User: What is the target, and where does the binder sit?

Reply: It is a putative beta-lactamase-inhibitor-like, PepSY-like domain-containing protein from Duncaniella dubosii, possibly just one domain of it. The site spans a largely hydrophobic stretch of strands, nearby loops and a helical segment.

User: The binder is an 88-residue minibinder, and these are the sequences.

Target: MVYRTILSGSGVKSFSQNDSGYKVKITNGASLSFDTEYSWTFIDGNGVRLPEVIVYNQLPPALFNYLQGIEQQADVYAMSRDKTYYKLTMHDTIIIYEISTGKISYPDGKTLDT

Starting binder: MKKLKLSAKQLEFLEKNASEFLELIKEALKEAKDESPSSAFKLLFSKINEKFGEDTGFDKSEFIDNPKYQGAFLIILEVAVAMALEQN

Co-folded model of the target and the binder:
Amino acid sequence: MVYRTILSGSGVKSFSQNDSGYKVKITNGASLSFDTEYSWTFIDGNGVRLPEVIVYNQLPPALFNYLQGIEQQADVYAMSRDKTYYKLTMHDTIIIYEISTGKISYPDGKTLDT
Amino acid sequence: MKKLKLSAKQLEFLEKNASEFLELIKEALKEAKDESPSSAFKLLFSKINEKFGEDTGFDKSEFIDNPKYQGAFLIILEVAVAMALEQN
């Protein structure tokens, strides 16, 4: 019987550094970027939905609660952030969350809240 | 940053306890929210030791000796474990 582990092969596949920060690719397909202070700026499932636990843990509570209220918390494919905004890549649209105001917008005009 | 690789003991622990491990990460992140990136990392290992004892294979010296990367490593590990759990 071939024994398998769910984390076999887990780890950093590649690492790069530039003037803006650091980029890490995990062997299970996800990519992460960090600023020069090692705060994450980008988490990308690379075509796979991000597990809901990551979305919950890494987003501001107000933004997660918004997603949960429209039942979209399990449809996030990538997340990026800076000092001003969170940007969520959904299956069919982009959501912007402004940190200082809590304002949610859809730059493509394709809203998910009805 | 060197290739990050889990020990056999760490892999065994995570395979048995992946969901509880992610819950401890959630608790550590919530408790450390406005502190340094390494604060959640340190809280996580304290919580693991409290709940499971010291025989889990998570070596404090390896993870504590590089505070520059502690917060980033926590998130990398969270993503790795959560993605792996979803695949099973």

Reply: Every structure and binding outcome here is computed, and none is measured. Each round mutates one binder residue in the baseline, the best design so far.

User: Evaluate histidine in place of Glu78: better binder, worse binder, or equivalent?

Reply: A far worse binder, by prediction. Glu78, in the binder's fourth helix, lies against target Ile54 and hydrogen-bonds to Asn57 and Gln58. The variant cannot be placed reliably. A flexible, acidic side chain may suit this spot better than a ring.

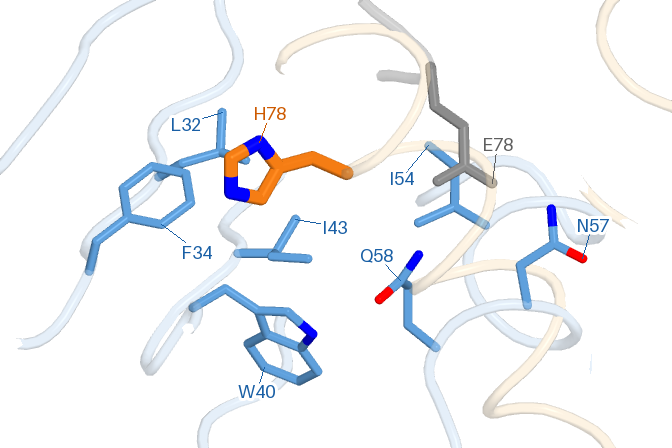
Histidine in place of Glu78, overlaid on the earlier pose near target Ile54, Asn57 and Gln58, with the old side chain gray, the new orange and target residues blue. Here and below, any dashes link polar atoms that lie close in one sampled model; the text goes by what most predictions agree on, which may be fewer bonds.

User: Would you expect leucine in place of Ile76 to loosen this binder's hold on the target?

Reply: Yes, the predicted hold loosens greatly. Ile76, on the same helix, nestles against target Val24 and Phe34, while the leucine variant has no dependable pose. Both are hydrophobic but branch differently, so shape probably matters.

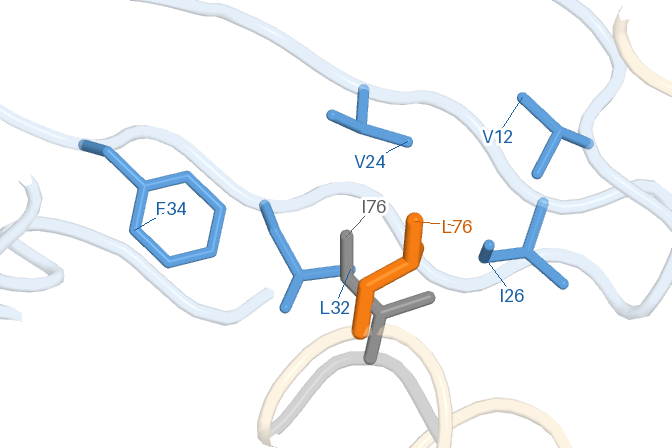
Leucine in place of Ile76, with target Val24 and Phe34.

User: How would you characterise the impact of asparagine in place of Ala82 on the bound state?

Reply: The modelled bound state is strongly destabilised. Ala82 fits against target Pro51 and Ile54. The variant's placement is uncertain, but a larger, polar amide plausibly sits poorly against those nonpolar neighbours.

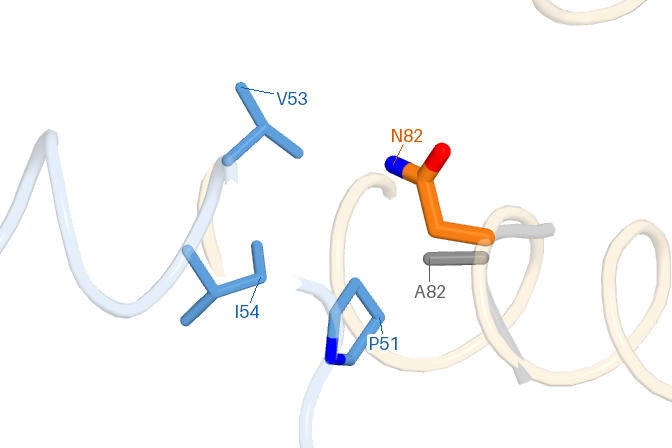
Asparagine in place of Ala82, with target Pro51 and Ile54.

User: Is leucine in place of Lys68 better, worse, or equivalent?

Reply: Worse, in the prediction. Lys68 rests against target Tyr38, and no trustworthy pose emerges with leucine. Lysine can lay its long chain along an aromatic ring while keeping its charge in water, which may be what leucine lacks.

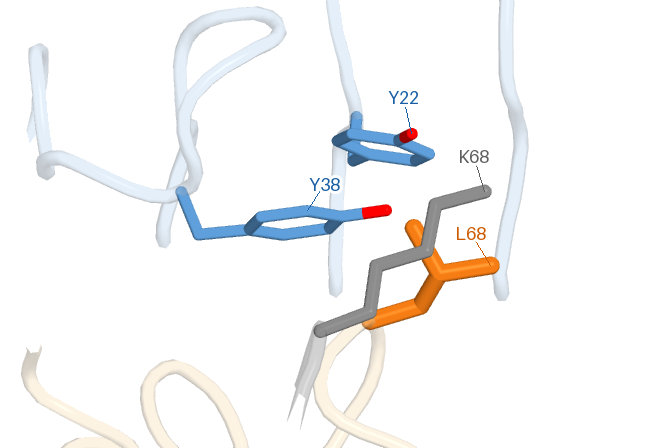
Leucine in place of Lys68, with target Tyr22 and Tyr38.

User: Would tyrosine in place of Val81 loosen the hold?

Reply: Yes, it is predicted to loosen. Val81 only grazes target Leu7, and the variant has no settled pose. A bulky ring might crowd this edge, though so faint a contact explains little.

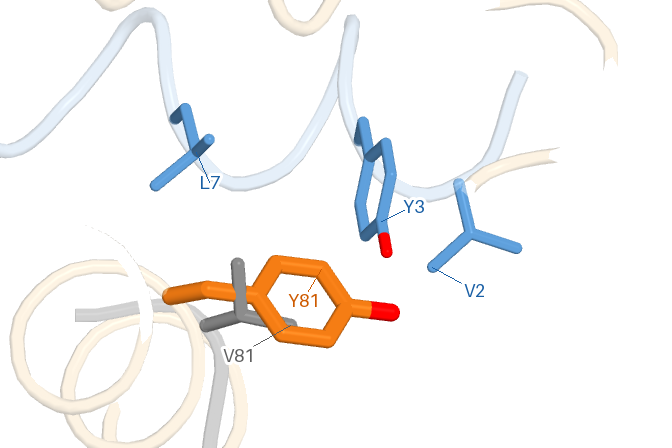
Tyrosine in place of Val81, with target Val2, Tyr3 and Leu7.

User: How does phenylalanine in place of Leu22 affect the bound state?

Reply: The modelled bound state is greatly stabilised, and this becomes the baseline. Leu22, in the binder's first helix, touches target Val53, whereas Phe22 meets Val12 as the pose shifts. Binder Leu6 gains contact with target Phe15 and Tyr22, including a backbone hydrogen bond to Tyr22. Binder Met1, Leu11 and Lys26 leave target Phe15, Leu7 and Tyr56, respectively. The benefit may come from the whole reseating as much as from the ring.

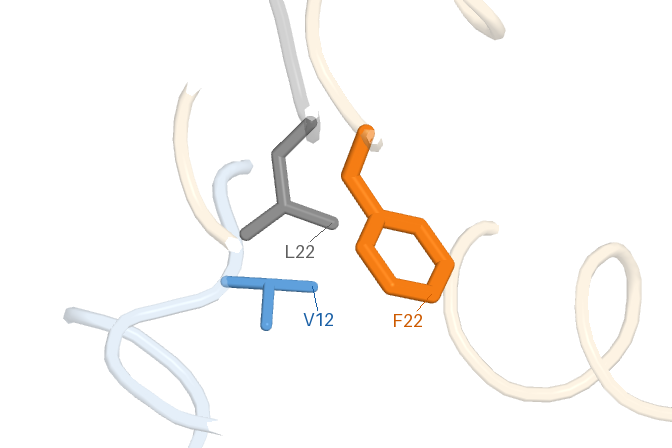
Phenylalanine in place of Leu22 near target Val12, with the old binder overlaid on the new pose.

User: On that baseline, evaluate leucine in place of Glu78.

Reply: It is a far worse binder, as modelled. In the shifted pose Glu78 lies against target Tyr3, and the leucine variant cannot be positioned with confidence. Glutamate shows no hydrogen bond to the target here, so the contacts leave the size of the loss unexplained.

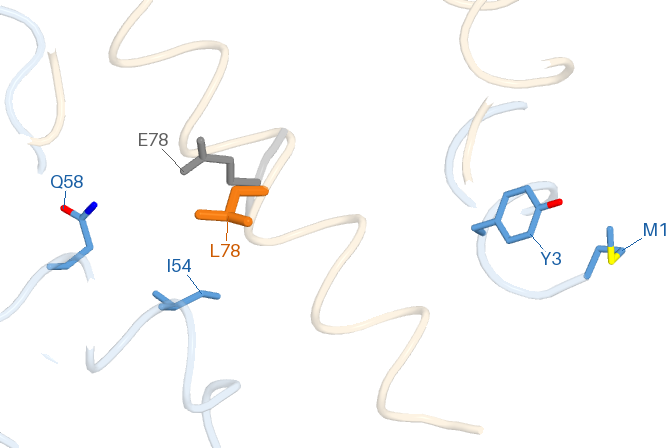
Leucine in place of Glu78, with target Met1, Tyr3, Ile54 and Gln58.

User: Would you expect methionine in place of Leu85 to loosen the hold?

Reply: No, the predicted hold is about the same, so Leu85 stays. Near the end of the fourth helix, leucine touches target Leu7, while methionine reaches Ile6. One hydrophobic contact seems to replace another.

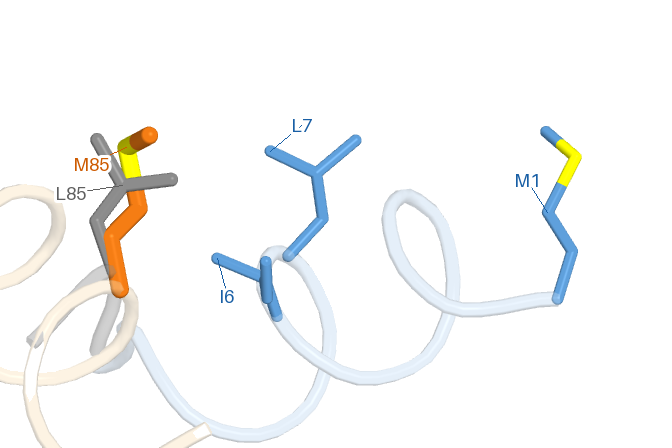
Methionine in place of Leu85, with target Ile6 and Leu7.

User: What does valine in place of Ala80 do to the bound state?

Reply: It destabilises the predicted complex. Ala80 sits against target Ser10 and Ile26, and valine keeps these and adds Gly11. However, target Ser10 loses its hydrogen bond with binder Lys26 and its contact with binder Ala84, and binder Gln87 leaves target Asn28. The extra bulk probably pushes neighbouring contacts apart.

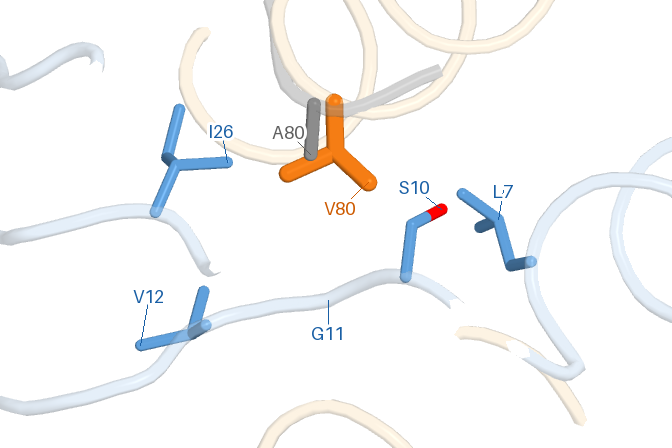
Valine in place of Ala80, with target Ser10, Gly11 and Ile26.

User: Evaluate methionine in place of Ala72: better, worse, or equivalent?

Reply: A better binder, by prediction, and the new baseline alongside Phe22. From the fourth helix, Ala72 reaches only target Phe34, while methionine also reaches Phe15 and Tyr38. Its flexible, sulfur-containing chain likely fills space among these rings, outweighing a lost contact between binder Lys26 and target Ile6.

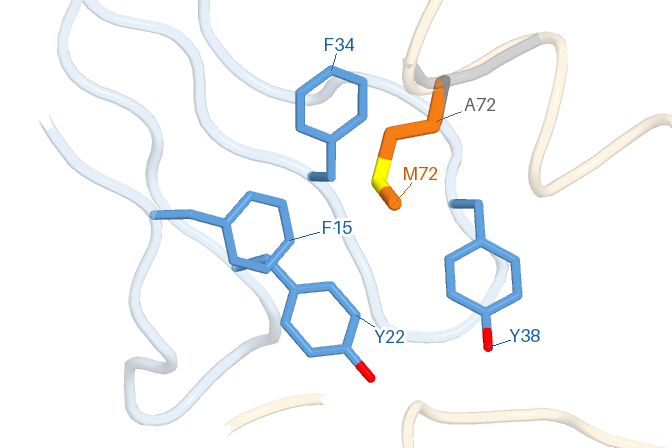
Methionine in place of Ala72, with target Phe15, Phe34 and Tyr38.

User: Would phenylalanine in place of Leu6 loosen the hold?

Reply: No, the modelled hold is essentially unchanged, and Leu6 stays. Either residue in this binder loop lies against target Phe15, Tyr22 and Tyr38, with backbone hydrogen bonds to both tyrosines. Binder Glu15 and Lys26 gain contacts with target Ser16 and Ile6, without evident benefit. Leucine apparently covers this surface well enough.

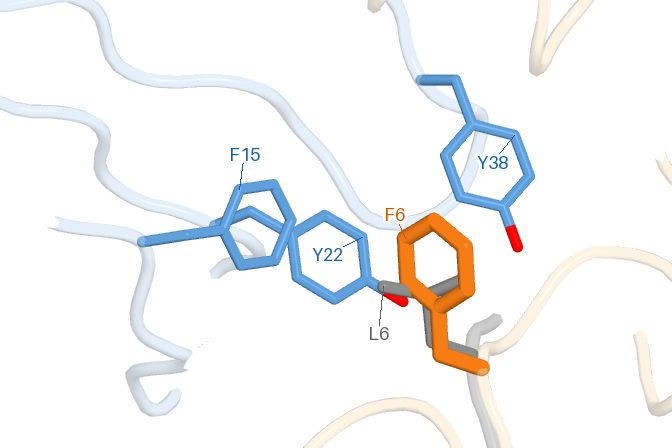
Phenylalanine in place of Leu6, with target Phe15, Tyr22 and Tyr38.

User: With Met72 present, how would you characterise leucine in place of Glu78?

Reply: The computed bound state is destabilised. Glu78 now touches target Met1 and Ile54 and hydrogen-bonds to Asn57, whereas leucine merely rests against Asn57. Contacts shift elsewhere too: binder Ile76 gains target Phe15, but binder Tyr69 loses its hydrogen bond to target Tyr38. Across these baselines, the site seems to prefer glutamate's polar tip and flexibility, whatever its exact partners.

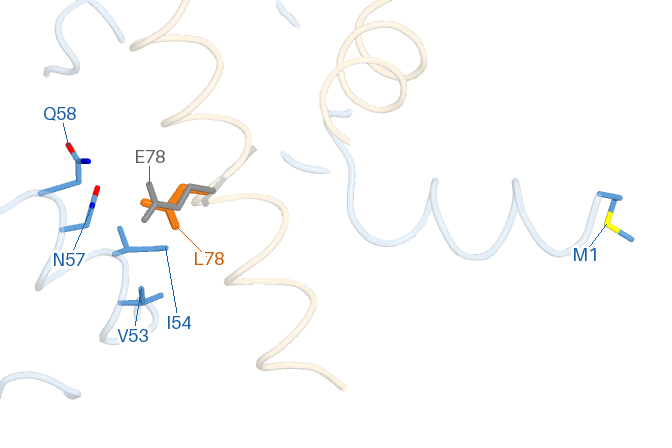
Leucine in place of Glu78, with target Met1, Ile54 and Asn57.

User: Is isoleucine in place of Phe21 better, worse, or equivalent?

Reply: Far worse, according to the prediction. Neither residue at this first-helix position makes lasting contact with the target. Yet binder Ala84 and Leu85 lose target Leu7, and the bond from binder Tyr69 to target Tyr38 disappears, although other contacts form. Phe21 may support the binder's own fold, an indirect effect these contacts cannot confirm.

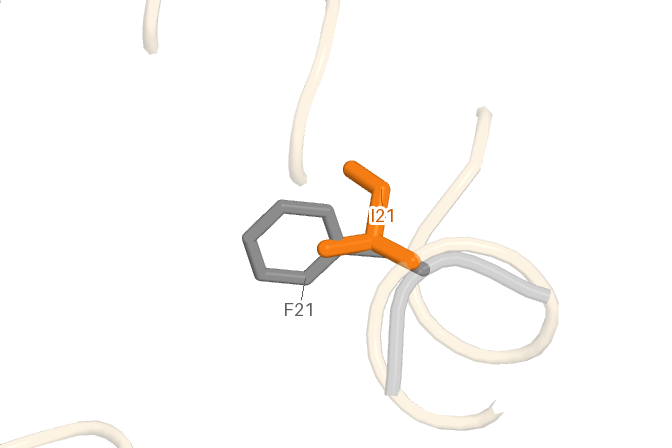
Isoleucine in place of Phe21, with no target residue close enough to draw.

User: Would you expect glutamate in place of Ser19 to loosen the hold?

Reply: No, the expected hold is about the same, so Ser19 remains. Both residues only brush target Val12 from the first helix, probably leaving the charge in water. Binder Leu6 and Tyr69 lose their hydrogen bonds to target Tyr38, and binder Ala84 loses target Leu7, without apparent cost.

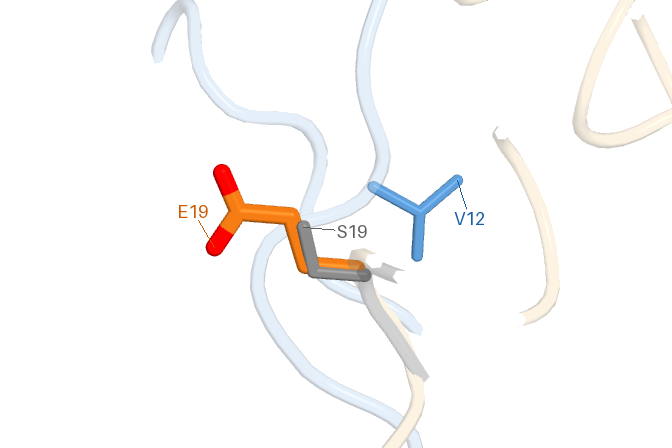
Glutamate in place of Ser19, with target Val12.

User: How does glutamate in place of Val81 affect the bound state?

Reply: The predicted bound state is largely unaltered, and Val81 stays. Valine skims target Leu7 and Ser10, while glutamate settles against Leu7. Binder Ser19 and Glu23 gain contacts around target Ser10, as binder Lys26 loses its hydrogen bonds there and Leu6 its bond to target Tyr38. These changes may offset each other. This edge seems to tolerate a flexible chain better than tyrosine's ring, though tyrosine was tried on an earlier baseline.

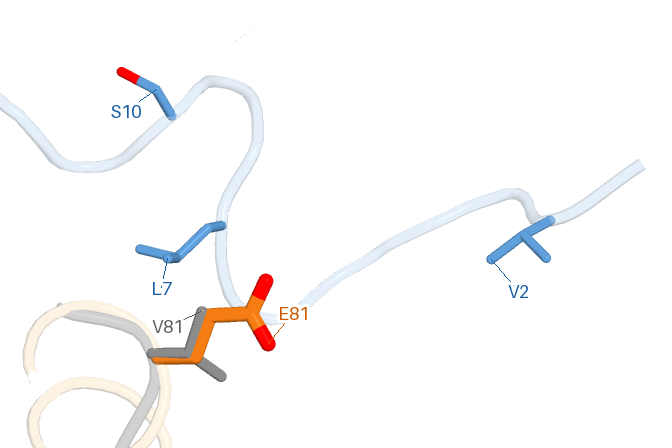
Glutamate in place of Val81, with target Leu7 and Ser10.

User: Evaluate glutamate in place of Met72: better, worse, or equivalent?

Reply: A far worse binder, by prediction. Met72 lies among target Phe15, Phe34 and Tyr38, and the glutamate variant has no reliable placement. Burying a charge among those rings is probably costly, so length alone is not enough.

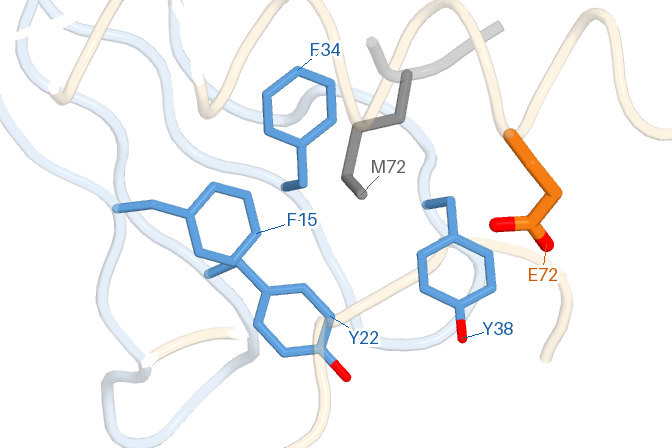
Glutamate in place of Met72, overlaid on the earlier pose near target Phe15, Phe34 and Tyr38.

User: Which design comes out best overall?

Reply: The one with phenylalanine in place of Leu22 and methionine in place of Ala72. It is predicted to bind far better than the start, with a confidently modelled interface.

Final binder: MKKLKLSAKQLEFLEKNASEFFELIKEALKEAKDESPSSAFKLLFSKINEKFGEDTGFDKSEFIDNPKYQGMFLIILEVAVAMALEQN

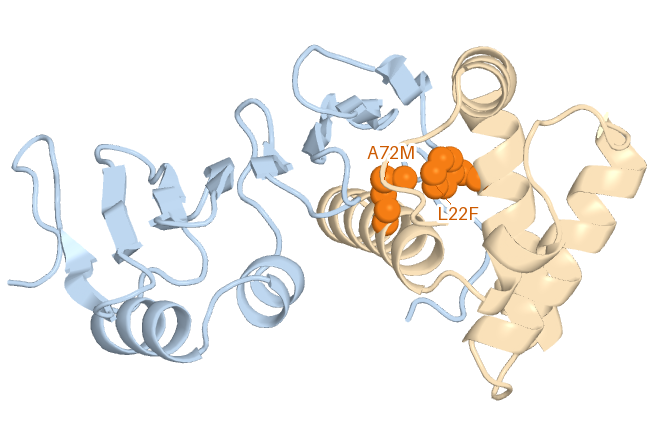
The whole final complex, with the target pale blue, the binder pale orange and the side chains that differ from the start as orange spheres.

User: What does this target want from a binder?

Reply: The predictions favor hydrophobic coverage, led by the binder's fourth helix. That means methionine at 72 among target Phe15, Phe34 and Tyr38, isoleucine at 76 against Val24 and Phe34, and small alanines at 80 and 82. Binder Val79 and Met83, never varied, extend this face toward target Leu32, Ile54 and Pro51.

They also favor phenylalanine at 22 against target Val12, leucine or phenylalanine at 6 by target Tyr22, lysine at 68 along target Tyr38, and glutamate at 78 near target Asn57. Binder positions 19 and 85 appear more forgiving.

They disfavor a negative charge at 72, extra bulk at 80 or 82, tyrosine at 81, leucine at 68, 76 or 78, and histidine at 78. They also argue for keeping binder Phe21, even though it has no steady contact with the target.